The target is a PemK/MazF family toxin from a type II toxin-antitoxin system of Carnobacterium: MSPKQDDILFVNLNPTKGYEQSGFRPVVVVSNDVYNSFSSIRIIAPITNTNREFPLNVKLSDSLETTGTVICQHLRAIDTEQREAVFKEELPVETLEKILAIVPNLF

The starting binder is an antibody Fv: VH: EVQLVQSGPEVKKPGASIKVSCRASGYTFTKYDITWVRQAPGQGLEWMGWINPLRGEANSAQKFQGRVTMTTDTSTSTAYMEVRSLRSDDTAVYYCARLPEPQTSPDKKDYWGQGTLVTVSS VL: DIVMTQSPLSLPVTLGQPASISCRSSRGLVNYDGINLLNWFQQRPGQSPRRLIHNASNRASGVPDRFSGSGSRTDFTLKISRVEAEDVGVYYCMQLIDIRYTFGQGTKVEIK

The two are predicted to dock like this:
């Protein structure tokens, strides 16, 4: 598979210390498709259902199967092939635009 | 309103292959994964894998990798599951199901096909 | 693979009495949000399975309140507070913590 910008994936992130659990969780691919075309590394932001209001969180559309909020400040570079990434669905354009408006302001 | 209707029962010889169909209706087919589960006579449920119809990407239990192929035809809203090199212990009822995504939308209903009996005998 | 072990495998019960089914996993089923990804399914004789409980303790829509789930991490329990004739069937726990799921062996509930 070749994840694209706006894909919602499940990826195997490292296990969290203190929990006996899988590292699989939902993420959004934020890196653009020009970059994505020559790398297996993706820049991703995780999704959570722990509904804390925070200015950098972007809520997912009710039209999606995936629920929760995108944590734009928790960007990570991951190898989606090594992390056993699986595709779930595509993010709507308007949600992606909100994320892309926030991320540059982190720098 | 959501329905999953499977193909009818089949009898096969060892070494042959079987392709079970699962026709979906009542929802947008590409929005949800299709899961395949089997149950040998008198035995428990065994998870086989799932397929995402939008990208045509599948994931299967390790024991089935190399022998099982899952596909979809979005024009007919139909999922297929093929088992190659059949053995007598592949005799089972094969189910398709639309299960809610466990981490992100667990509150939605599950829907199951009626099951397809596949008998493998010499 | 994550191994799911149910006990008992056969559970004869008297109508109107409680029933309890145990499920133990070989690994913790707690996800990144602290949720236990363990479902319970019921399969009545001759029928397709249906989901009863999701996330260890939440009843699925349309499931009677006599069914309840509890437990965390590796040890989980399904309870039926008062068994009815329609509750005859096989009950399965299922882990969903990874992208490859597994069922327990099943517990056959029957009226004695």
């Amino acid at each position: 598979m070749s994840p694209k910008q706006d894909d919602i994936l499940f990826v195997n992130l490292n296990p969290t210390k203190g929990y006996e659990q899988s590292g699989f969780r939902p993420v959004v691919v934020v890196s653009n498709d020009v970059y994505n075309s020559f790398s297996s590394i993706r820049i991703i932001a995780p999704i959570t259902n722990t509904n804390r209001e925070f200015p950098l969180n972007v809520k997912l559309s009710d039209s999606l199967e995936t629920t929760g909020t995108v944590i734009c400040q928790h960007l990570r570079a991951i190898d989606t092939e090594q992390r056993e990434a699986v595709f779930k669905e595509e993010l709507p354009v308007e949600t992606l635009e909100k994320i892309l408006a926030i991320v540059p302001n982190l720098f | 309103e959501v329905q999953l209707v499977q193909s009818g029962p089949e009898v096969k010889k060892p070494g042959a292959s079987i392709k079970v169909s699962c026709r979906a209706s009542g929802y947008t087919f590409t929005k949800y994964d299709i899961t395949w589960v089997r149950q040998a006579p008198g035995q428990g449920l065994e998870w086989m894998g799932w397929i995402n119809p939008l990208r045509g990407e599948a994931n299967s239990a390790q024991k089935f990798q190399g022998r099982v192929t899952m596909t979809t035809d979005t024009s007919t809203s139909t999922a297929y599951m093929e088992v190659r090199s059949l053995r007598s212990d592949d005799t089972a009822v094969y189910y398709c199901a639309r299960l809610p995504e466990p981490q992100t939308s667990p509150d939605k209903k599950d829907y199951w096909g009626q099951g397809t009996l596949v008998t493998v005998s010499s | 693979d994550i191994v799911m072990t149910q006990s008992p495998l056969s559970l004869p019960v008297t109508l109107g009495q409680p029933a309890s089914i145990s499920c133990r996993s070989s690994r913790g089923l707690v996800n990144y949000d602290g949720i236990n990804l363990l479902n319970w399914f019921q399969q009545r004789p001759g029928q397709s399975p249906r989901r009863l409980i999701h996330n260890a303790s939440n009843r699925a829509s349309g499931v009677p309140d006599r069914f309840s789930g509890s437990g965390s991490r590796t040890d989980f329990t399904l309870k039926i507070s008062r068994v009815e004739a329609e509750d005859v069937g096989v009950y399965y726990c299922m882990q969903l913590i990874d992208i490859r799921y597994t069922f327990g062996q099943g517990t056959k509930v029957e009226i004695k």

The site combines strands and loops. Phe10, Phe24, Pro26, Val86 and Phe87 offer nonpolar surface, while Asp7, Arg25, Lys88 and Glu90 supply charge. The stretches Thr48 to Thr50 and Ser63 to Thr67 add hydrogen-bonding partners. Target residues carry no prefix here, and antibody residues are marked H: or L: for the heavy or light chain, each numbered sequentially. All structures and binding effects come from evaluating computed models, not from experiments.

Each variant is built on and compared with the parent, the best design so far. The first is H:Pro100→Asn + L:Arg27→Val + L:Asp33→Trp. The proline only grazes Glu65 and the arginine Glu20, but L:Asp33, in CDR-L1, hydrogen-bonds to Thr48 and the Asn49 backbone and rests against Thr50. The variant is a poorer predicted binder. Tryptophan lies against Thr48 and Asn49 without those bonds, so trading polar contacts for bulk may be the cost.

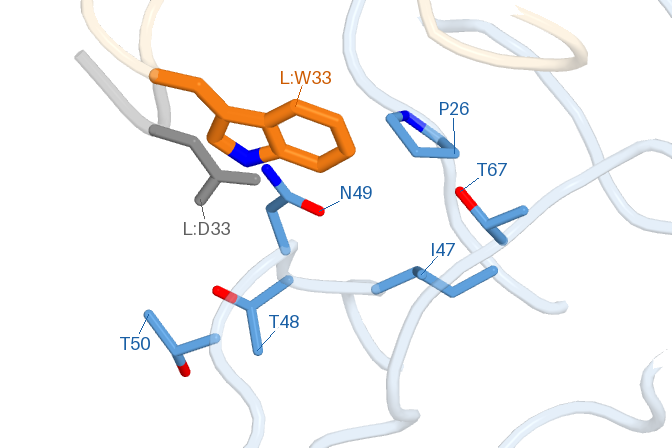
L:Asp33→Trp near Thr48, Asn49 and Thr50, with the old side chain in gray, the new one in orange and target residues in blue. Only one of the repeated predictions is pictured each time, with dashes for its possible hydrogen bonds; a bond that most other predictions lack is treated as absent in the text.

H:Asp33→Thr + L:Gly28→Ser changes a CDR-H1 aspartate that forms a salt bridge with Lys88 and a CDR-L1 glycine that skims Glu20 and Gln21. The pair is predicted to be tolerated, with no clear gain, so the parent stays. Threonine finds no lasting contact, while serine hydrogen-bonds to the Glu20 backbone. Either the salt bridge is dispensable or new bonds elsewhere make up for it.

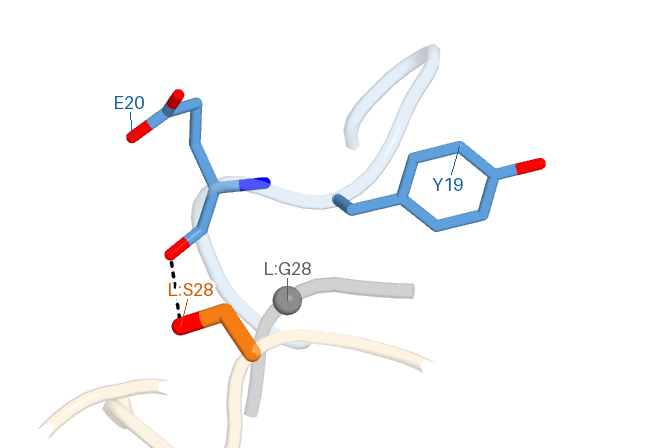
L:Gly28→Ser beside Tyr19 and Glu20.

Next comes H:Arg55→Asn + L:Ile99→Val + L:Arg100→Leu. H:Arg55, in CDR-H2, bridges to Asp7 and Glu90 and leans on Phe87. In CDR-L3, L:Ile99 sits against Phe24 and Val86, and L:Arg100 pairs with Glu84. The modelled interface deteriorates sharply. The antibody cannot be placed reliably, so its new contacts are unknown, though losing both arginines' salt bridges is a plausible cause.

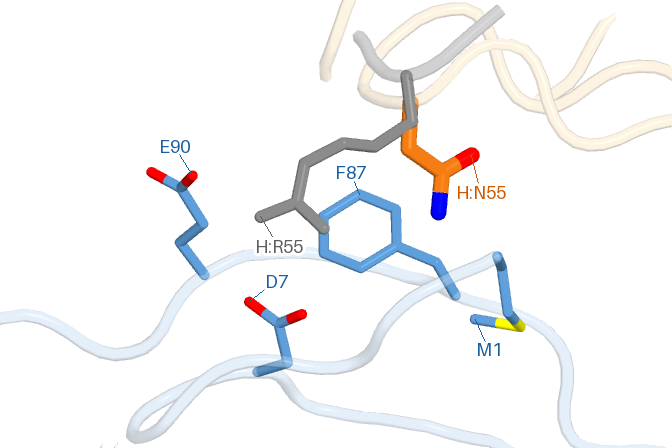
H:Arg55→Asn, overlaid on the parent's pose, with Asp7, Phe87 and Glu90.

H:Arg55→Asn + H:Glu57→Asp + L:Tyr32→Gly combines the same arginine swap with changes to a CDR-H2 glutamate touching Met1 and a CDR-L1 tyrosine lying against Arg25. This is a much poorer predicted binder, again without a dependable pose. The shared swap casts suspicion on asparagine, which is shorter than arginine and uncharged, but stripping away the tyrosine ring could also matter.

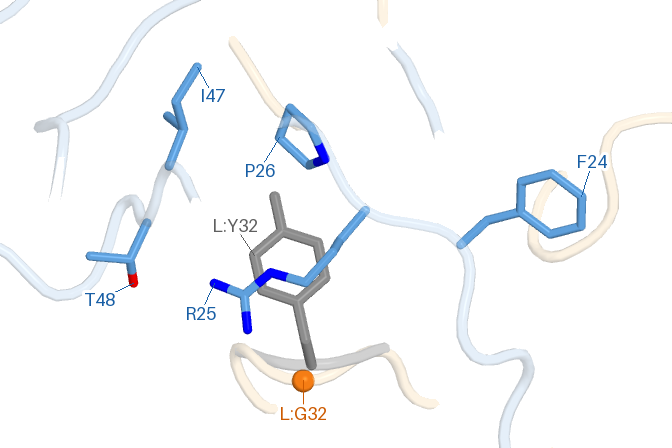
L:Tyr32→Gly, overlaid on the parent's pose, with Phe24, Arg25 and Pro26.

H:Asp33→Pro + L:Ile99→Leu revisits the partner of Lys88 and the isoleucine on Phe24 and Val86. The combination is predicted to be severely damaging. Leucine keeps the nonpolar contacts and adds Phe10, but proline has no stable partner, and CDR-L3 loses its bonds to Ser22 and Glu84. The threonine variant survived those same losses, which points toward backbone strain from proline or a poor fit of leucine's shape.

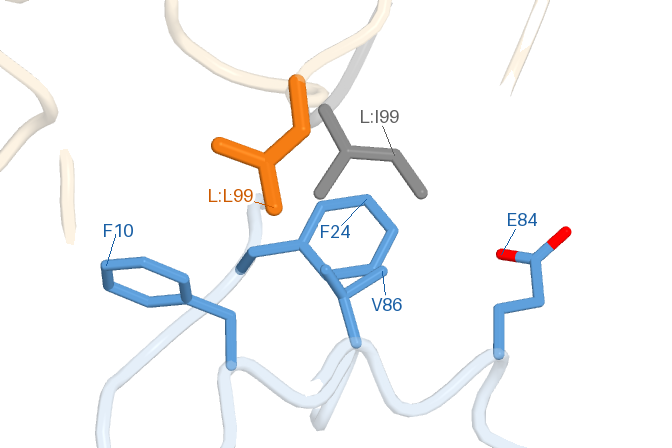
L:Ile99→Leu among Phe10, Phe24, Glu84 and Val86.

H:Tyr32→Phe + H:Gln103→Thr + L:Asp98→Tyr spans three loops. The CDR-H1 tyrosine rests on Glu65, the CDR-H3 glutamine touches Phe10 and bonds to the Phe24 backbone, and the CDR-L3 aspartate bonds to Ser22 and touches Phe24. The variant outperforms in silico and becomes the parent. Phenylalanine stays on Glu65, threonine just brushes Thr67, and H:Pro102 now meets Phe10. L:Tyr98 lies against Phe24 and hydrogen-bonds to Glu84, which loses its bridge to L:Arg100. An aromatic neighbour may suit Phe24, but no single swap can claim the gain.

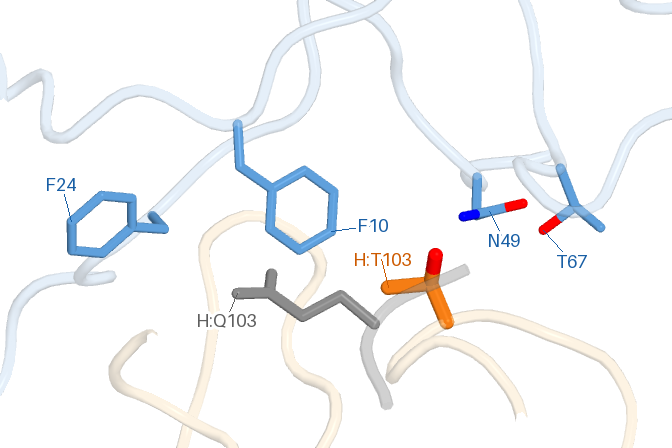
H:Gln103→Thr with Phe10, Phe24, Asn49 and Thr67.

Within CDR-H3, H:Glu101→His + H:Thr104→Ser replaces a glutamate paired with Lys88 and a threonine now only faintly touching Glu65 and Thr67. The modelled interface improves, and both swaps carry forward. Histidine nestles against Phe10, Glu65 and Thr66, and its backbone bonds to Glu65. Serine also bonds to Glu65, while H:Lys108 loses its salt bridge there. Close packing and one less negative charge near Glu65 probably outweigh the lost ion pairs.

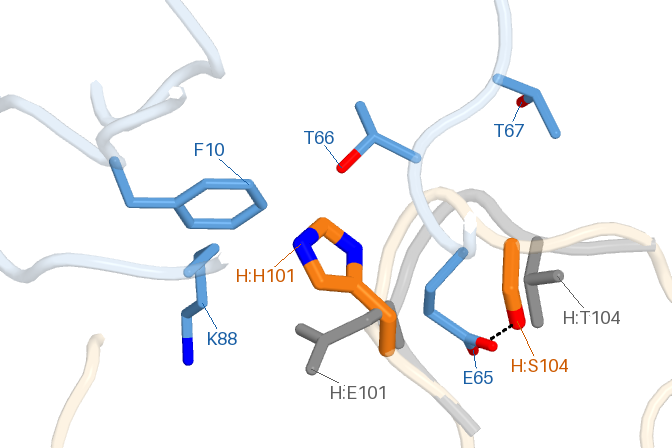
H:Glu101→His + H:Thr104→Ser with Phe10, Glu65, Thr66, Thr67 and Lys88.

H:Leu54→Lys + L:Tyr32→Phe alters a CDR-H2 leucine touching Phe87 and Glu90, along with the tyrosine on Arg25. Predicted binding is essentially unchanged, and neither swap is kept. Lysine retains Phe87 but makes no salt bridge with Glu90. Phenylalanine covers Arg25 and Pro26, suggesting that the tyrosine hydroxyl contributes little.

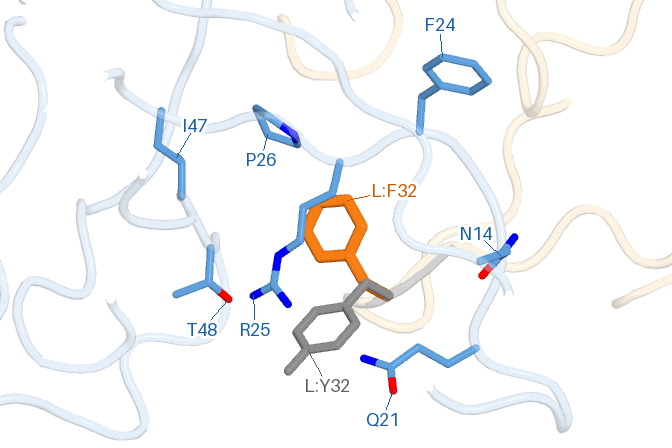
L:Tyr32→Phe near Phe24, Arg25 and Pro26.

With H:Asp33→Glu + L:Tyr32→Asp, the acid facing Lys88 grows longer and the ring on Arg25 becomes a short acid. This variant underperforms in silico. Glutamate preserves the salt bridge, while aspartate bonds to Asn14 instead of pairing with Arg25, and H:His101 loses its backbone bond to Glu65. Packing against Arg25 may matter more than offering it an opposite charge.

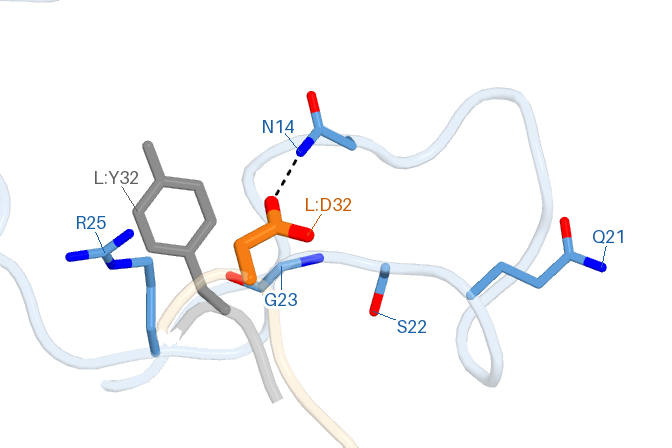
L:Tyr32→Asp near Asn14, Gln21 and Arg25.

H:Leu54→Phe + L:Tyr32→Phe + L:Ile99→Pro changes the leucine on Phe87 and Glu90, the tyrosine on Arg25 and the isoleucine on Phe24 and Val86. The result is a far poorer predicted binder. Both phenylalanines hold their predecessors' contacts, but proline loses Val86, and CDR-H3 gives up some packing on Phe10 and Thr66. Since L:Tyr32→Phe was tolerated earlier, the likelier causes are proline reshaping CDR-L3 or the added bulk at H:54.

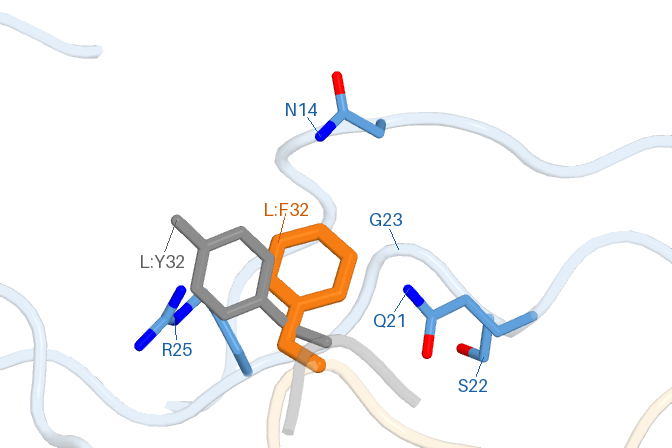
L:Tyr32→Phe with Asn14, Gly23 and Arg25.

In H:Pro102→Ala + L:Tyr32→Arg + L:Ile97→Val, the outgoing residues touch Phe10, Arg25 and Ser22, respectively. The variant draws level in silico, leaving the parent in place. Alanine still reaches Phe10, and valine, in CDR-L3, makes a backbone-to-backbone bond with Phe24. Arginine lies along Gln21 and Arg25, where its long side chain may provide enough packing to offset the like charges.

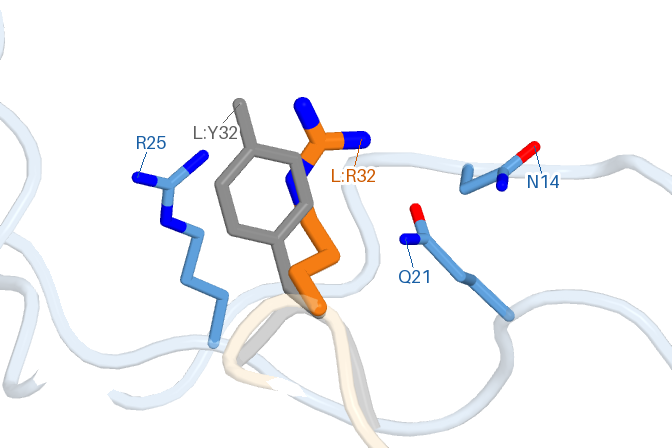
L:Tyr32→Arg beside Asn14, Gln21 and Arg25.

H:Thr103→Gln + H:Lys108→His + L:Tyr98→Trp changes both CDR3 loops. In this parent, the threonine touches Phe10 and Pro26 and bonds through its backbone to Thr67. The lysine hardly reaches Glu65, and the tyrosine contacts Phe24 and bonds to Glu84. Together the swaps are predicted to be advantageous, giving a new parent. Glutamine fits against Pro26, Asn49 and Thr66 and bonds to Thr67 through both backbone and side chain. Histidine rests on Glu65, and tryptophan on Gln21 and Phe24. The starting design had this same glutamine facing Phe10 and Phe24, so its value may depend on the loop around it.

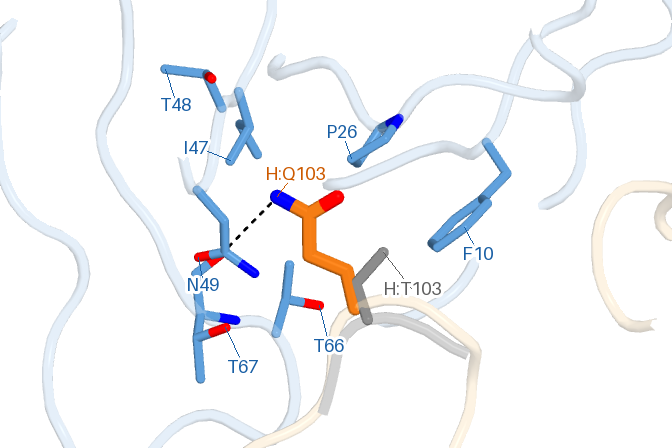
H:Thr103→Gln with Pro26, Asn49, Thr66 and Thr67.

H:Phe32→Ile + L:Gly28→Met replaces the ring on Glu65 and the glycine at the edge of Glu20 and Gln21. The predicted effect is neutral, and the parent is retained. Isoleucine also touches Glu65, and methionine only skims Gln21, so H:32 does not appear to need an aromatic ring.

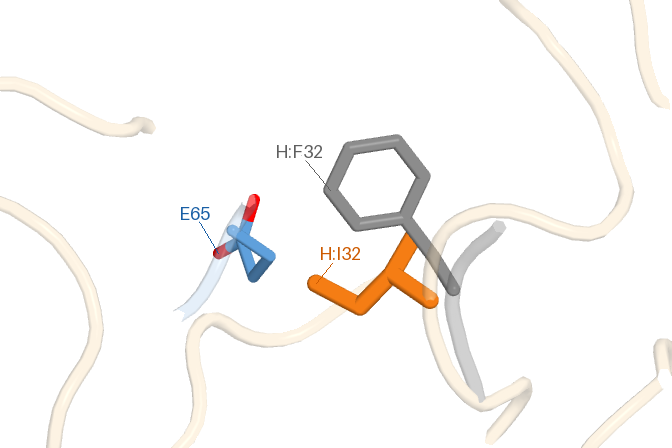
H:Phe32→Ile next to Glu65.

H:His108→Lys + L:Trp98→Asp restores two starting residues, removing the histidine on Glu65 and the tryptophan on Gln21 and Phe24. The reversal is predicted to be tolerated, with little change either way, and is not adopted. Both restored residues make only glancing contact, so the contacts alone do not explain the tie. It hints that H:Gln103 drove the earlier gain, though that parent had tyrosine at L:98, making the comparison imperfect.

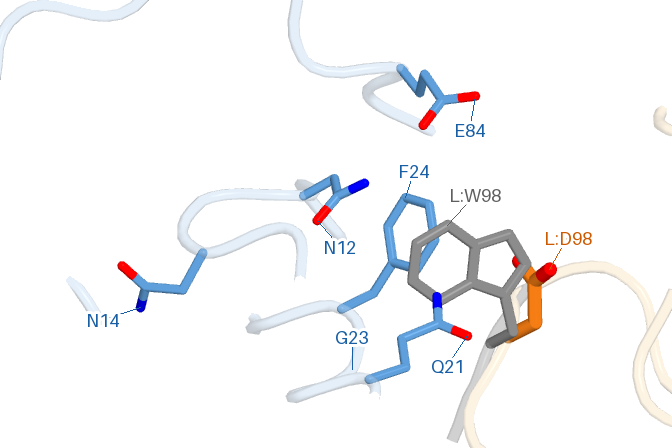
L:Trp98→Asp near Gln21, Phe24 and Glu84.

H:Glu57→Pro + H:Pro102→Tyr + L:Asp33→Ile changes the glutamate on Met1, the proline on Phe10 and the aspartate bonded to Thr48 and Asn49. The variant underperforms by a wide margin in silico. Its pose shifts, with tyrosine spreading over Phe10, Phe24 and Val86 and the new proline still on Met1. Isoleucine touches Asn49 and Thr67 without hydrogen bonds, and Lys88 bonds to the tyrosine's backbone in place of H:Asp33 and H:Asn52. The large ring may displace the antibody, compounding the loss of the polar anchor at L:33.

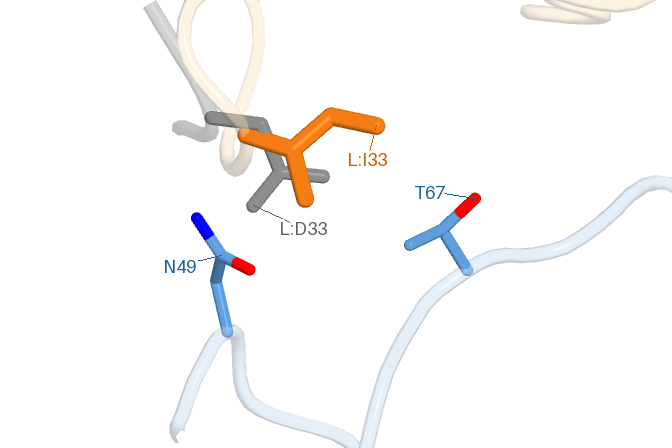
L:Asp33→Ile near Asn49 and Thr67, with the parent overlaid on the variant's pose.

The best design is therefore the parent produced by H:Thr103→Gln + H:Lys108→His + L:Tyr98→Trp. It is a far better predicted binder than the start, with a confidently modelled interface. Its net changes are H:Tyr32→Phe + H:Glu101→His + H:Thr104→Ser + H:Lys108→His + L:Asp98→Trp.

Its sequence is: VH: EVQLVQSGPEVKKPGASIKVSCRASGYTFTKFDITWVRQAPGQGLEWMGWINPLRGEANSAQKFQGRVTMTTDTSTSTAYMEVRSLRSDDTAVYYCARLPHPQSSPDHKDYWGQGTLVTVSS VL: DIVMTQSPLSLPVTLGQPASISCRSSRGLVNYDGINLLNWFQQRPGQSPRRLIHNASNRASGVPDRFSGSGSRTDFTLKISRVEAEDVGVYYCMQLIWIRYTFGQGTKVEIK

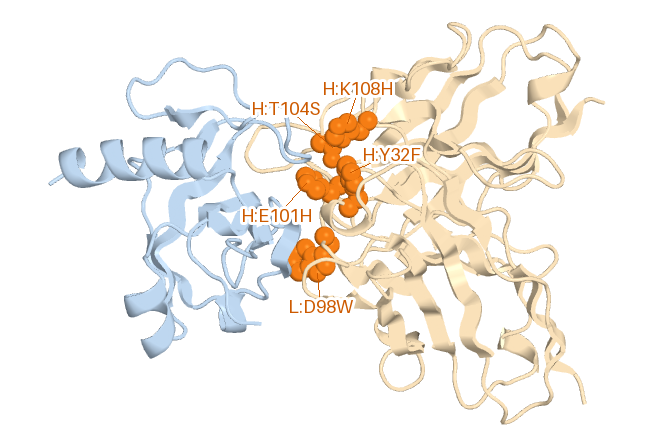
The final complex, with the target in pale blue, the binder in pale orange and side chains that differ from the start as orange spheres.

Against this target, the predictions favor a CDR-H3 that meets Glu65, Thr66 and Thr67 with polar, non-acidic side chains: H:His101 and H:Ser104 together, and H:Gln103 once they are in place. A compact proline or alanine at H:102 suits Phe10. Around that loop, the favored designs keep H:Arg55 paired with Asp7 and Glu90, the hydrophobic L:Ile99 on Phe24 and Val86, and L:Asp33 hydrogen-bonded to Thr48 and Asn49. L:32 seems to need a side chain large enough to lie along Arg25, whereas H:32, H:108, L:28 and L:98 allow more variety.

The warnings come from combined swaps, so individual blame is uncertain. The predictions disfavor a short, neutral residue at H:55, a hydrophobic one at L:33, glycine or aspartate at L:32, proline at H:33 and a bulky ring at H:102. They also favor leaving L:Ile99 alone, since even valine and leucine there appear only in much poorer predicted binders.